Researcher: The target is an SHSP domain-containing protein from Pentapetalae.

Target sequence: MDVVESERNYVLTVEVPGVSSKDIRVEVSDQKLTVMGMRRAWKVSAFSNESIMSYHKREITQGPYQITWPLPTNVNKDRVSAEFVEGFLQIIVPKL

Starting nanobody: EVQLVESGGGLVQAGGSLRLSCVASGITIEDLSMAWYRQPPGNERDWVATISEILISYADSVKGRFTVSRDNAKNTLYLQMNSLEPEDTATYYCWDRNNDIWGQGTLVTVSS

Predicted structure:
Amino acid sequence: MDVVESERNYVLTVEVPGVSSKDIRVEVSDQKLTVMGMRRAWKVSAFSNESIMSYHKREITQGPYQITWPLPTNVNKDRVSAEFVEGFLQIIVPKL
Amino acid sequence: EVQLVESGGGLVQAGGSLRLSCVASGITIEDLSMAWYRQPPGNERDWVATISEILISYADSVKGRFTVSRDNAKNTLYLQMNSLEPEDTATYYCWDRNNDIWGQGTLVTVSS
Repeated sequence: MDVVESERNYVLTVEVPGVSSKDIRVEVSDQKLTVMGMRRAWKVSAFSNESIMSYHKREITQGPYQITWPLPTNVNKDRVSAEFVEGFLQIIVPKL
Repeated sequence: EVQLVESGGGLVQAGGSLRLSCVASGITIEDLSMAWYRQPPGNERDWVATISEILISYADSVKGRFTVSRDNAKNTLYLQMNSLEPEDTATYYCWDRNNDIWGQGTLVTVSS
């Protein structure tokens, strides 16, 4: 996760390729921002009538994750936004 | 017509719990940014919590005591309120931020 400060915002960027909105949550509470989720195994839909015989390589990261960032005191928690942009989760935290 | 209808308010003793519901009709809330606000007697509306597709945010005053959630099958937004204090006494409103639609409110009174 990267955190960049500009004049009016903090911008957080998290790599989340293939993660859907059902597998990720961003929570702002208790002077912190927390990104929580599950990296699930990708289902190979191209083989809808086949079962997997073997893995020749299995290197894609799977499982639960949690990332926490302590919030600065000068942020507008009401106006925090988050969206997916090309395999990244981008979180914008406006300053007061 | 789009409507938001809050329910679940009432009188509760300090330390108690309530769950508020906000049922939406005429609109699907699954992908919307929804919020809870409250208006204490004689005061302005205060932000309580926001929920969108992937984001949940809470005001510091409700930290660890309130939980916002939604049930997309019932098209309903919830606010679970635990460890209630007299300062939580207010009319609670749900708000559809995307369309700027408010519910009519439900009164919560917390007695000491």

Modeller: The structures and binding effects here are model predictions, so experiments might show something different.

Researcher: Numbering each chain sequentially, take the binder's CDR2 mutations Glu53Tyr, Ile54Leu and Ser57Trp. Glu53 hydrogen-bonds to target Ser21, Ile54 rests against target Ser21, Ile24, Ala82 and Phe84, and Ser57 touches target Val28 and hydrogen-bonds to Lys77's backbone. Is the combination favourable or unfavourable?

Modeller: Unfavourable, by prediction. No reliable binding arrangement emerges, and the mutations' separate effects are unclear. The starting design remains the baseline.

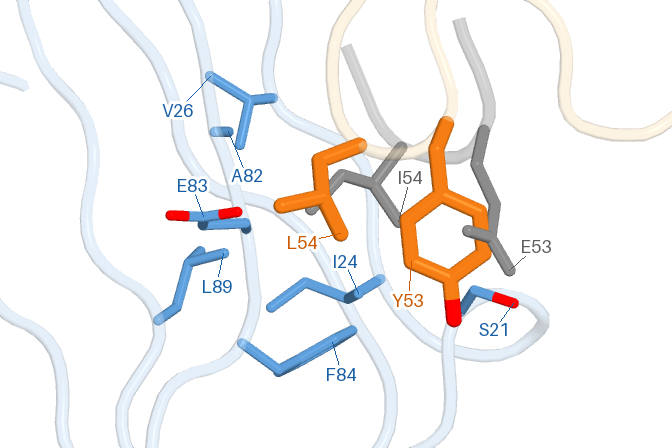
Ile54Leu and Glu53Tyr are overlaid on the baseline pose, with old side chains gray, new ones orange, and target residues, including Ser21, Ile24 and Phe84, blue. Throughout, dashed lines are the polar contacts of just the one model drawn; only those that persist from model to model count as bonds in the text.

Researcher: Binder Ile56 forms backbone-to-backbone hydrogen bonds with target Val26 and Val28. Could Ile56Asn give a tighter hold?

Modeller: Yes, a tighter hold is predicted. Asn56 keeps that pairing and adds a hydrogen bond to target Arg25. A polar amide probably suits this charged neighbour better than a hydrocarbon does. This becomes the baseline.

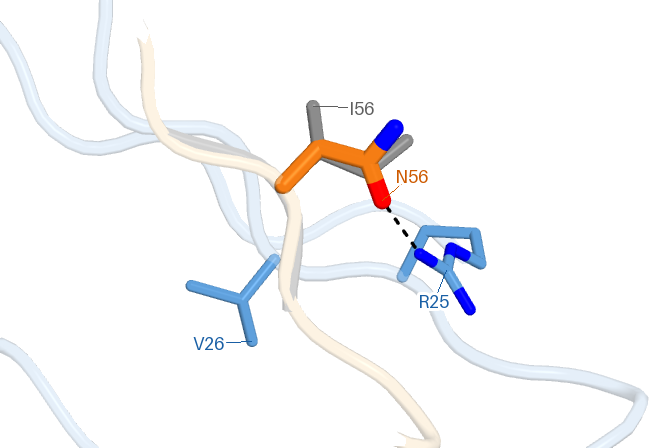
Ile56Asn is shown with target Arg25 and Val26.

Researcher: Binder Ile54 now lies against target Ser21, Ile24 and Ala82 and pairs with Val26's backbone. What would you anticipate from Ile54Tyr?

Modeller: Essentially no change in predicted binding. Tyrosine reaches target Glu83 and Phe84 but gives up Ile24. Elsewhere, binder Thr50 and Leu55 gain hydrogen bonds to target Asp78 and Arg25, respectively, while Glu53 loses its bond to Ser21 and Leu55 loses contact with Ser81. These changes may cancel out. The baseline keeps Ile54.

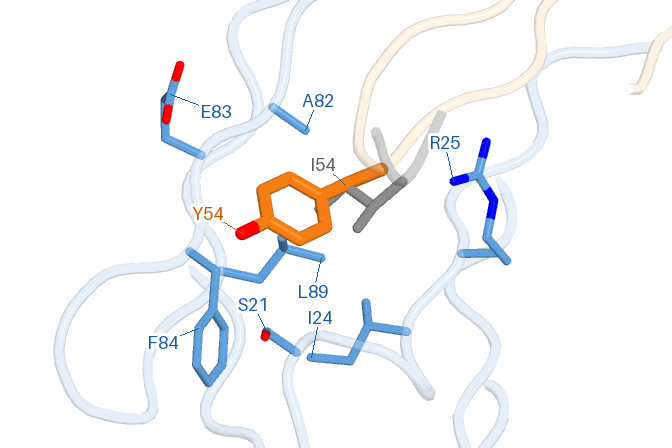
Ile54Tyr is shown with target Ser21, Ile24, Ala82, Glu83 and Phe84.

Researcher: Binder Leu55 nestles against target Val26, Val80, Ser81 and Ala82. Is Leu55Phe a gain or a loss?

Modeller: A large predicted loss, with no dependable placement of the binder. Phenylalanine is still hydrophobic, but its rigid ring may be too bulky for the space between these target segments.

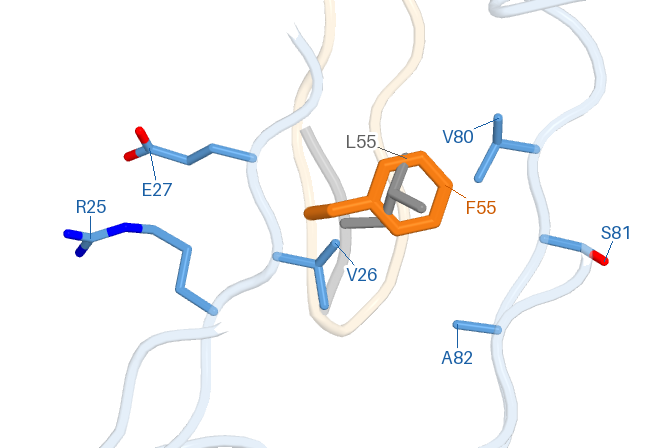
Leu55Phe appears beside target Val26, Val80, Ser81 and Ala82.

Researcher: Binder Tyr58 pairs its backbone with that of target Val28. Is Tyr58Lys harmful or helpful?

Modeller: Very harmful, the prediction suggests. The complex is too uncertain to assign contacts, though a positive charge here might be repelled by target Lys77.

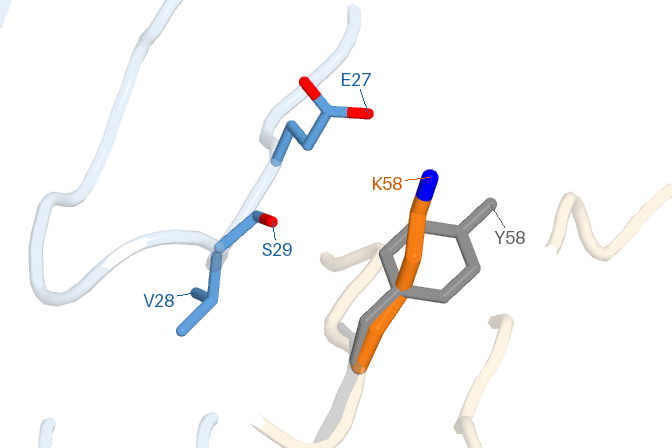
Tyr58Lys is overlaid on the baseline pose beside target Glu27, Val28 and Ser29.

Researcher: What's the verdict on Ile54Leu, Leu55Phe and Arg97His together? Binder Ile54 and Leu55 cover the patch around target Ala82, while Arg97, in CDR3, hydrogen-bonds to target Asp78's backbone and sits near the similarly charged Arg79.

Modeller: Unfavourable, with much weaker predicted binding and no trustworthy pose. Leu55Phe does comparable harm alone, so this says little about the other mutations.

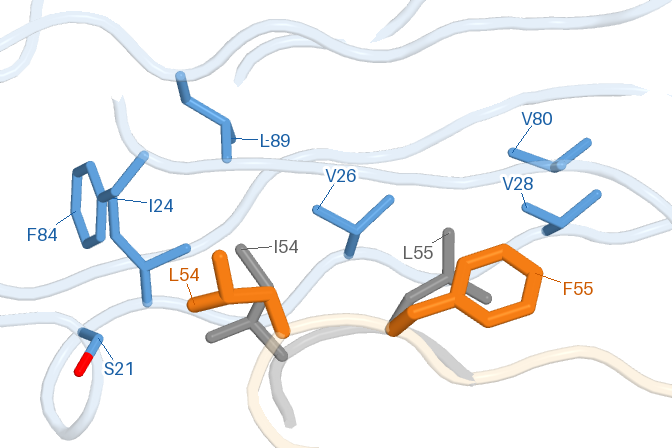
Ile54Leu and Leu55Phe are shown with target Ile24, Val26, Val80 and Phe84.

Researcher: Binder Thr50 grazes target Asp78, Ser52 only brushes target Arg25, and Tyr58 pairs with target Val28. Is a design with Thr50Pro, Ser52Gln and Tyr58Lys favourable or unfavourable?

Modeller: Strongly unfavourable in the model, which leaves the interface unresolved. Tyr58Lys could be enough to explain that. Proline might also distort the backbone, but its effect isn't isolated.

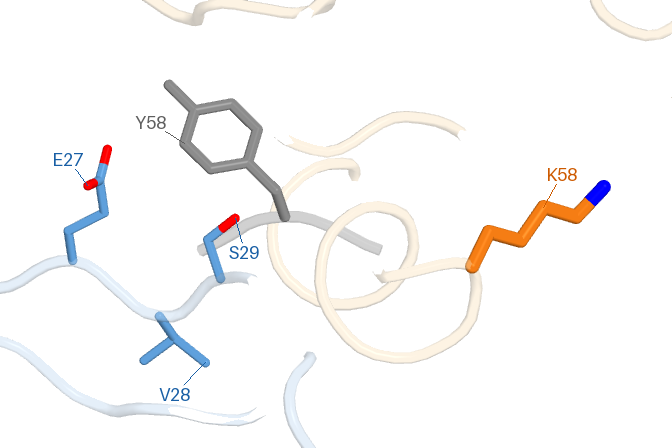
Tyr58Lys is laid onto the baseline pose near target Glu27, Val28 and Ser29.

Researcher: Binder Ser57 sits against target Val28 and hydrogen-bonds to Lys77's backbone. Could Ser57Glu tighten the hold?

Modeller: No, a far looser hold is expected, without a well-defined complex. Glutamate is longer and cannot donate a hydrogen bond as serine's hydroxyl does, and either difference could matter.

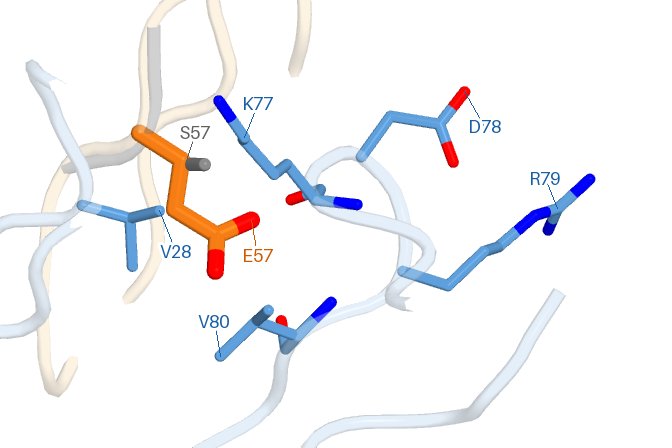
Ser57Glu is overlaid on the baseline pose near target Val28, Lys77 and Asp78.

Researcher: What would you anticipate from Thr50Phe, Leu55Tyr and Asn56Met? Binder Thr50 skims target Asp78, Leu55 lies against the target's Val26 and Val80 patch, and Asn56 hydrogen-bonds to target Arg25.

Modeller: A steep decline in predicted binding, with no credible placement. A ring at 55 and the loss of the amide at 56 are plausible causes, though no single mutation can be blamed.

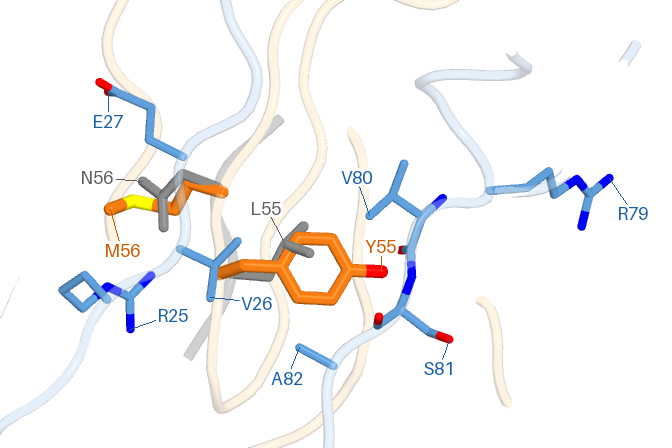
Leu55Tyr and Asn56Met are laid onto the baseline pose beside target Arg25, Val26 and Val80.

Researcher: Back at binder Ser57, which meets target Val28 and Lys77's backbone, is Ser57Tyr a gain or a loss?

Modeller: A large computed loss, and the binder's position becomes uncertain. Tyrosine has a hydroxyl too, but its ring probably carries it much too far out to replace serine's.

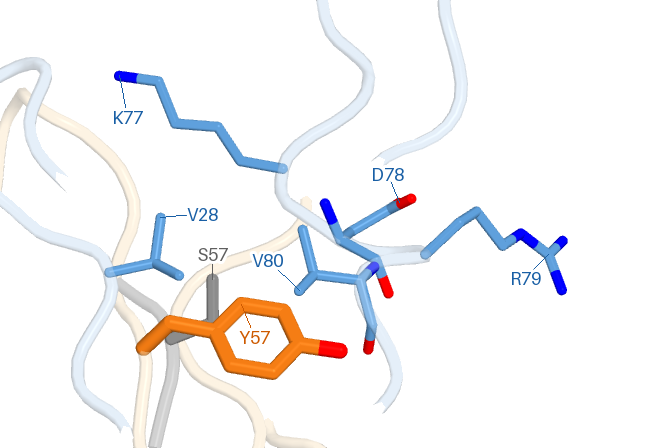
Ser57Tyr is overlaid on the baseline pose near target Val28, Lys77 and Val80.

Researcher: Is Ser57Leu, at that same contact with target Val28 and Lys77, harmful or helpful?

Modeller: Very harmful by prediction, again without a reliable pose. Acidic, aromatic and aliphatic replacements all fare badly, suggesting that this position needs serine's small size, its hydrogen bond, or both.

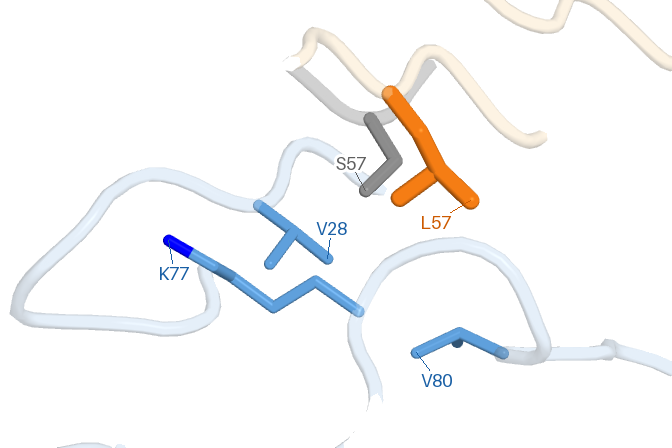
Ser57Leu is shown with target Val28, Lys77 and Val80.

Researcher: Binder Ser52 makes only glancing contact with target Arg25. What's the verdict on Ser52Phe?

Modeller: Unfavourable, with far weaker modelled binding and no settled interface. Serine's slight contact doesn't explain this. Perhaps the ring disturbs the shape of CDR2.

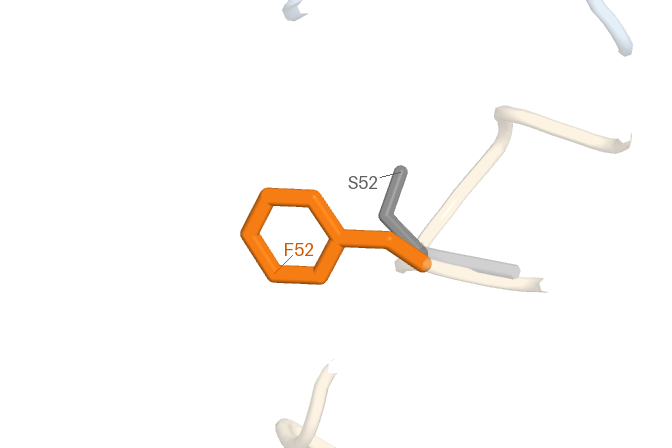
Ser52Phe is shown with no target residue close enough to draw.

Researcher: Binder Leu55 contacts target Val26, Val80, Ser81 and Ala82. Is Leu55Met favourable or unfavourable?

Modeller: Strongly unfavourable as predicted, and its contacts cannot be assigned. Methionine is close to leucine in volume but longer and unbranched, so shape probably matters here as well as bulk.

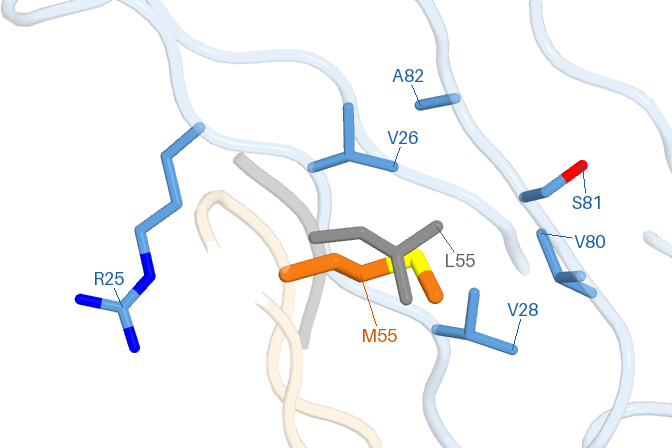
Leu55Met appears with target Val26, Val80, Ser81 and Ala82.

Researcher: Could Leu55Val, against those same target residues, give a tighter hold?

Modeller: Yes, the computed hold is tighter. Val55 keeps leucine's packing partners and its backbone gains a hydrogen bond to target Arg25, which binder Ile54 now also leans on. Compact, beta-branched valine favours an extended backbone and may fit better alongside the target strand. Leu55Val joins Ile56Asn in the baseline.

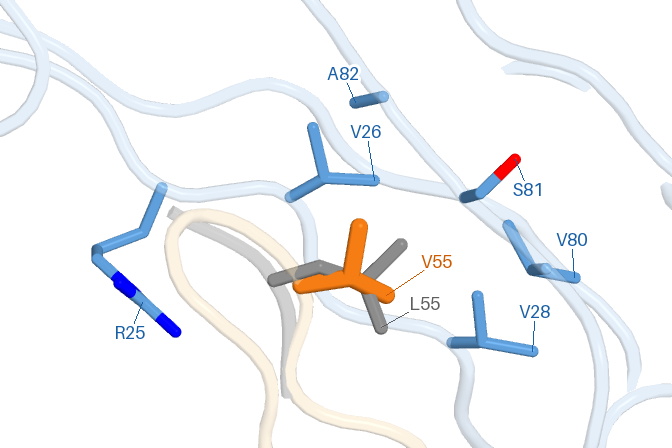
Leu55Val appears with target Arg25, Val26, Val80, Ser81 and Ala82.

Researcher: In this baseline, binder Ile54 touches target Ser21, Ile24, Arg25, Ala82 and Phe84, and its backbone bonds to Arg25 and Val26. What would you anticipate from Ile54Tyr here?

Modeller: An improvement in predicted binding. Tyr54 adds target Glu83 and loses the Arg25 contacts, keeping the rest, while binder Val55 loses contact with target Ala82. The mutation is neutral beside Leu55, but here the ring retains target Ile24, so the smaller Val55 may let it settle better. The baseline takes up Ile54Tyr.

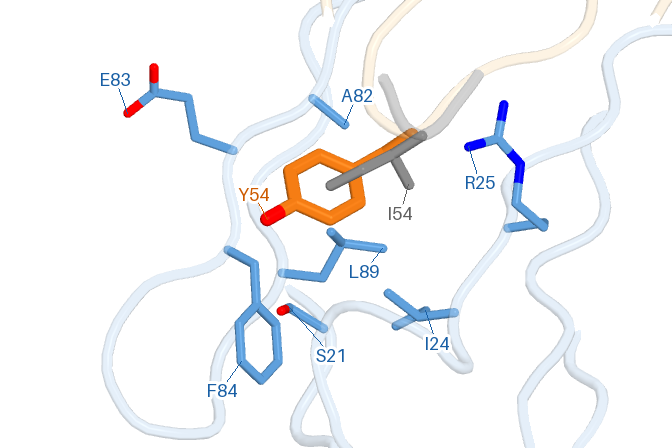
Ile54Tyr is shown beside target Ser21, Ile24, Ala82, Glu83 and Phe84.

Researcher: Are Ser33Thr, Glu53Tyr and Tyr58Asp together a gain or a loss? Binder Ser33, in CDR1, has no lasting target contact, Glu53's backbone bonds to target Arg25, and Tyr58 lies against target Glu27 while pairing with Val28.

Modeller: A predicted gain, and all three are kept. Thr33 still has no lasting contact, and Tyr53 retains the backbone bond. Asp58 keeps the Val28 pairing, touches and hydrogen-bonds to target Ser29, and engages target Lys77 through a salt bridge and a backbone hydrogen bond. Binder Tyr54 gains a backbone bond to Arg25 as Val55 loses its own, and binder Tyr37 loses its bond to target Asp78. An acid suiting Lys77 would fit the poor result with lysine at 58, but no mutation can be credited separately.

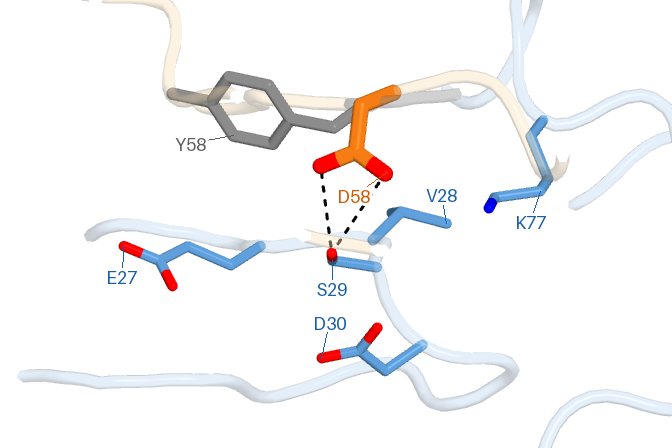
Tyr58Asp is shown with target Glu27, Val28, Ser29 and Lys77.

Researcher: Which design is best overall?

Modeller: The one carrying Ser33Thr, Glu53Tyr, Ile54Tyr, Leu55Val, Ile56Asn and Tyr58Asp. Its interface is confidently modelled, and it is predicted to bind far better than the start.

Its sequence is: EVQLVESGGGLVQAGGSLRLSCVASGITIEDLTMAWYRQPPGNERDWVATISYYVNSDADSVKGRFTVSRDNAKNTLYLQMNSLEPEDTATYYCWDRNNDIWGQGTLVTVSS

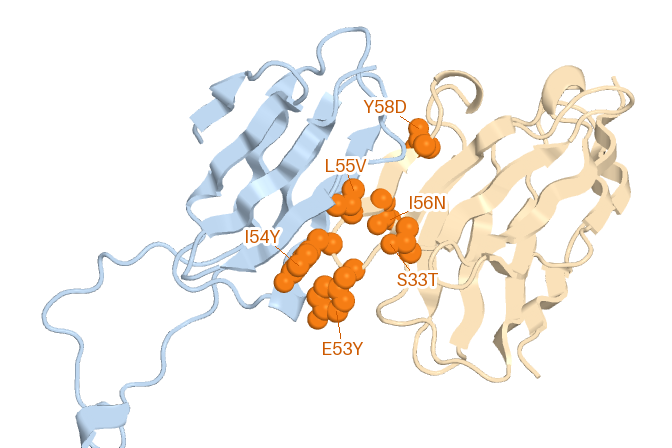
The whole final complex shows the target in pale blue and the binder in pale orange, with side chains that differ from the start as orange spheres.

Researcher: What does this target want from a binder?

Modeller: The predictions favour a CDR2 strand whose backbone, at positions 54, 56 and 58, pairs with target Val26 and Val28. Along it they prefer compact valine at 55, tyrosine at 54 when that valine is present, polar asparagine at 56 for target Arg25, and small serine at 57. Aspartate at 58 appears to suit target Ser29 and Lys77, though that evidence comes from a combined design. Around the strand, binder Trp47, Thr50 and Arg97 engage target Asp78, and binder Asp60 forms a salt bridge with Lys77.

The predictions argue against rings or methionine at 55, larger side chains at 57, lysine at 58 and phenylalanine at 52. They also suggest that a neutral mutation deserves another look once its neighbour changes.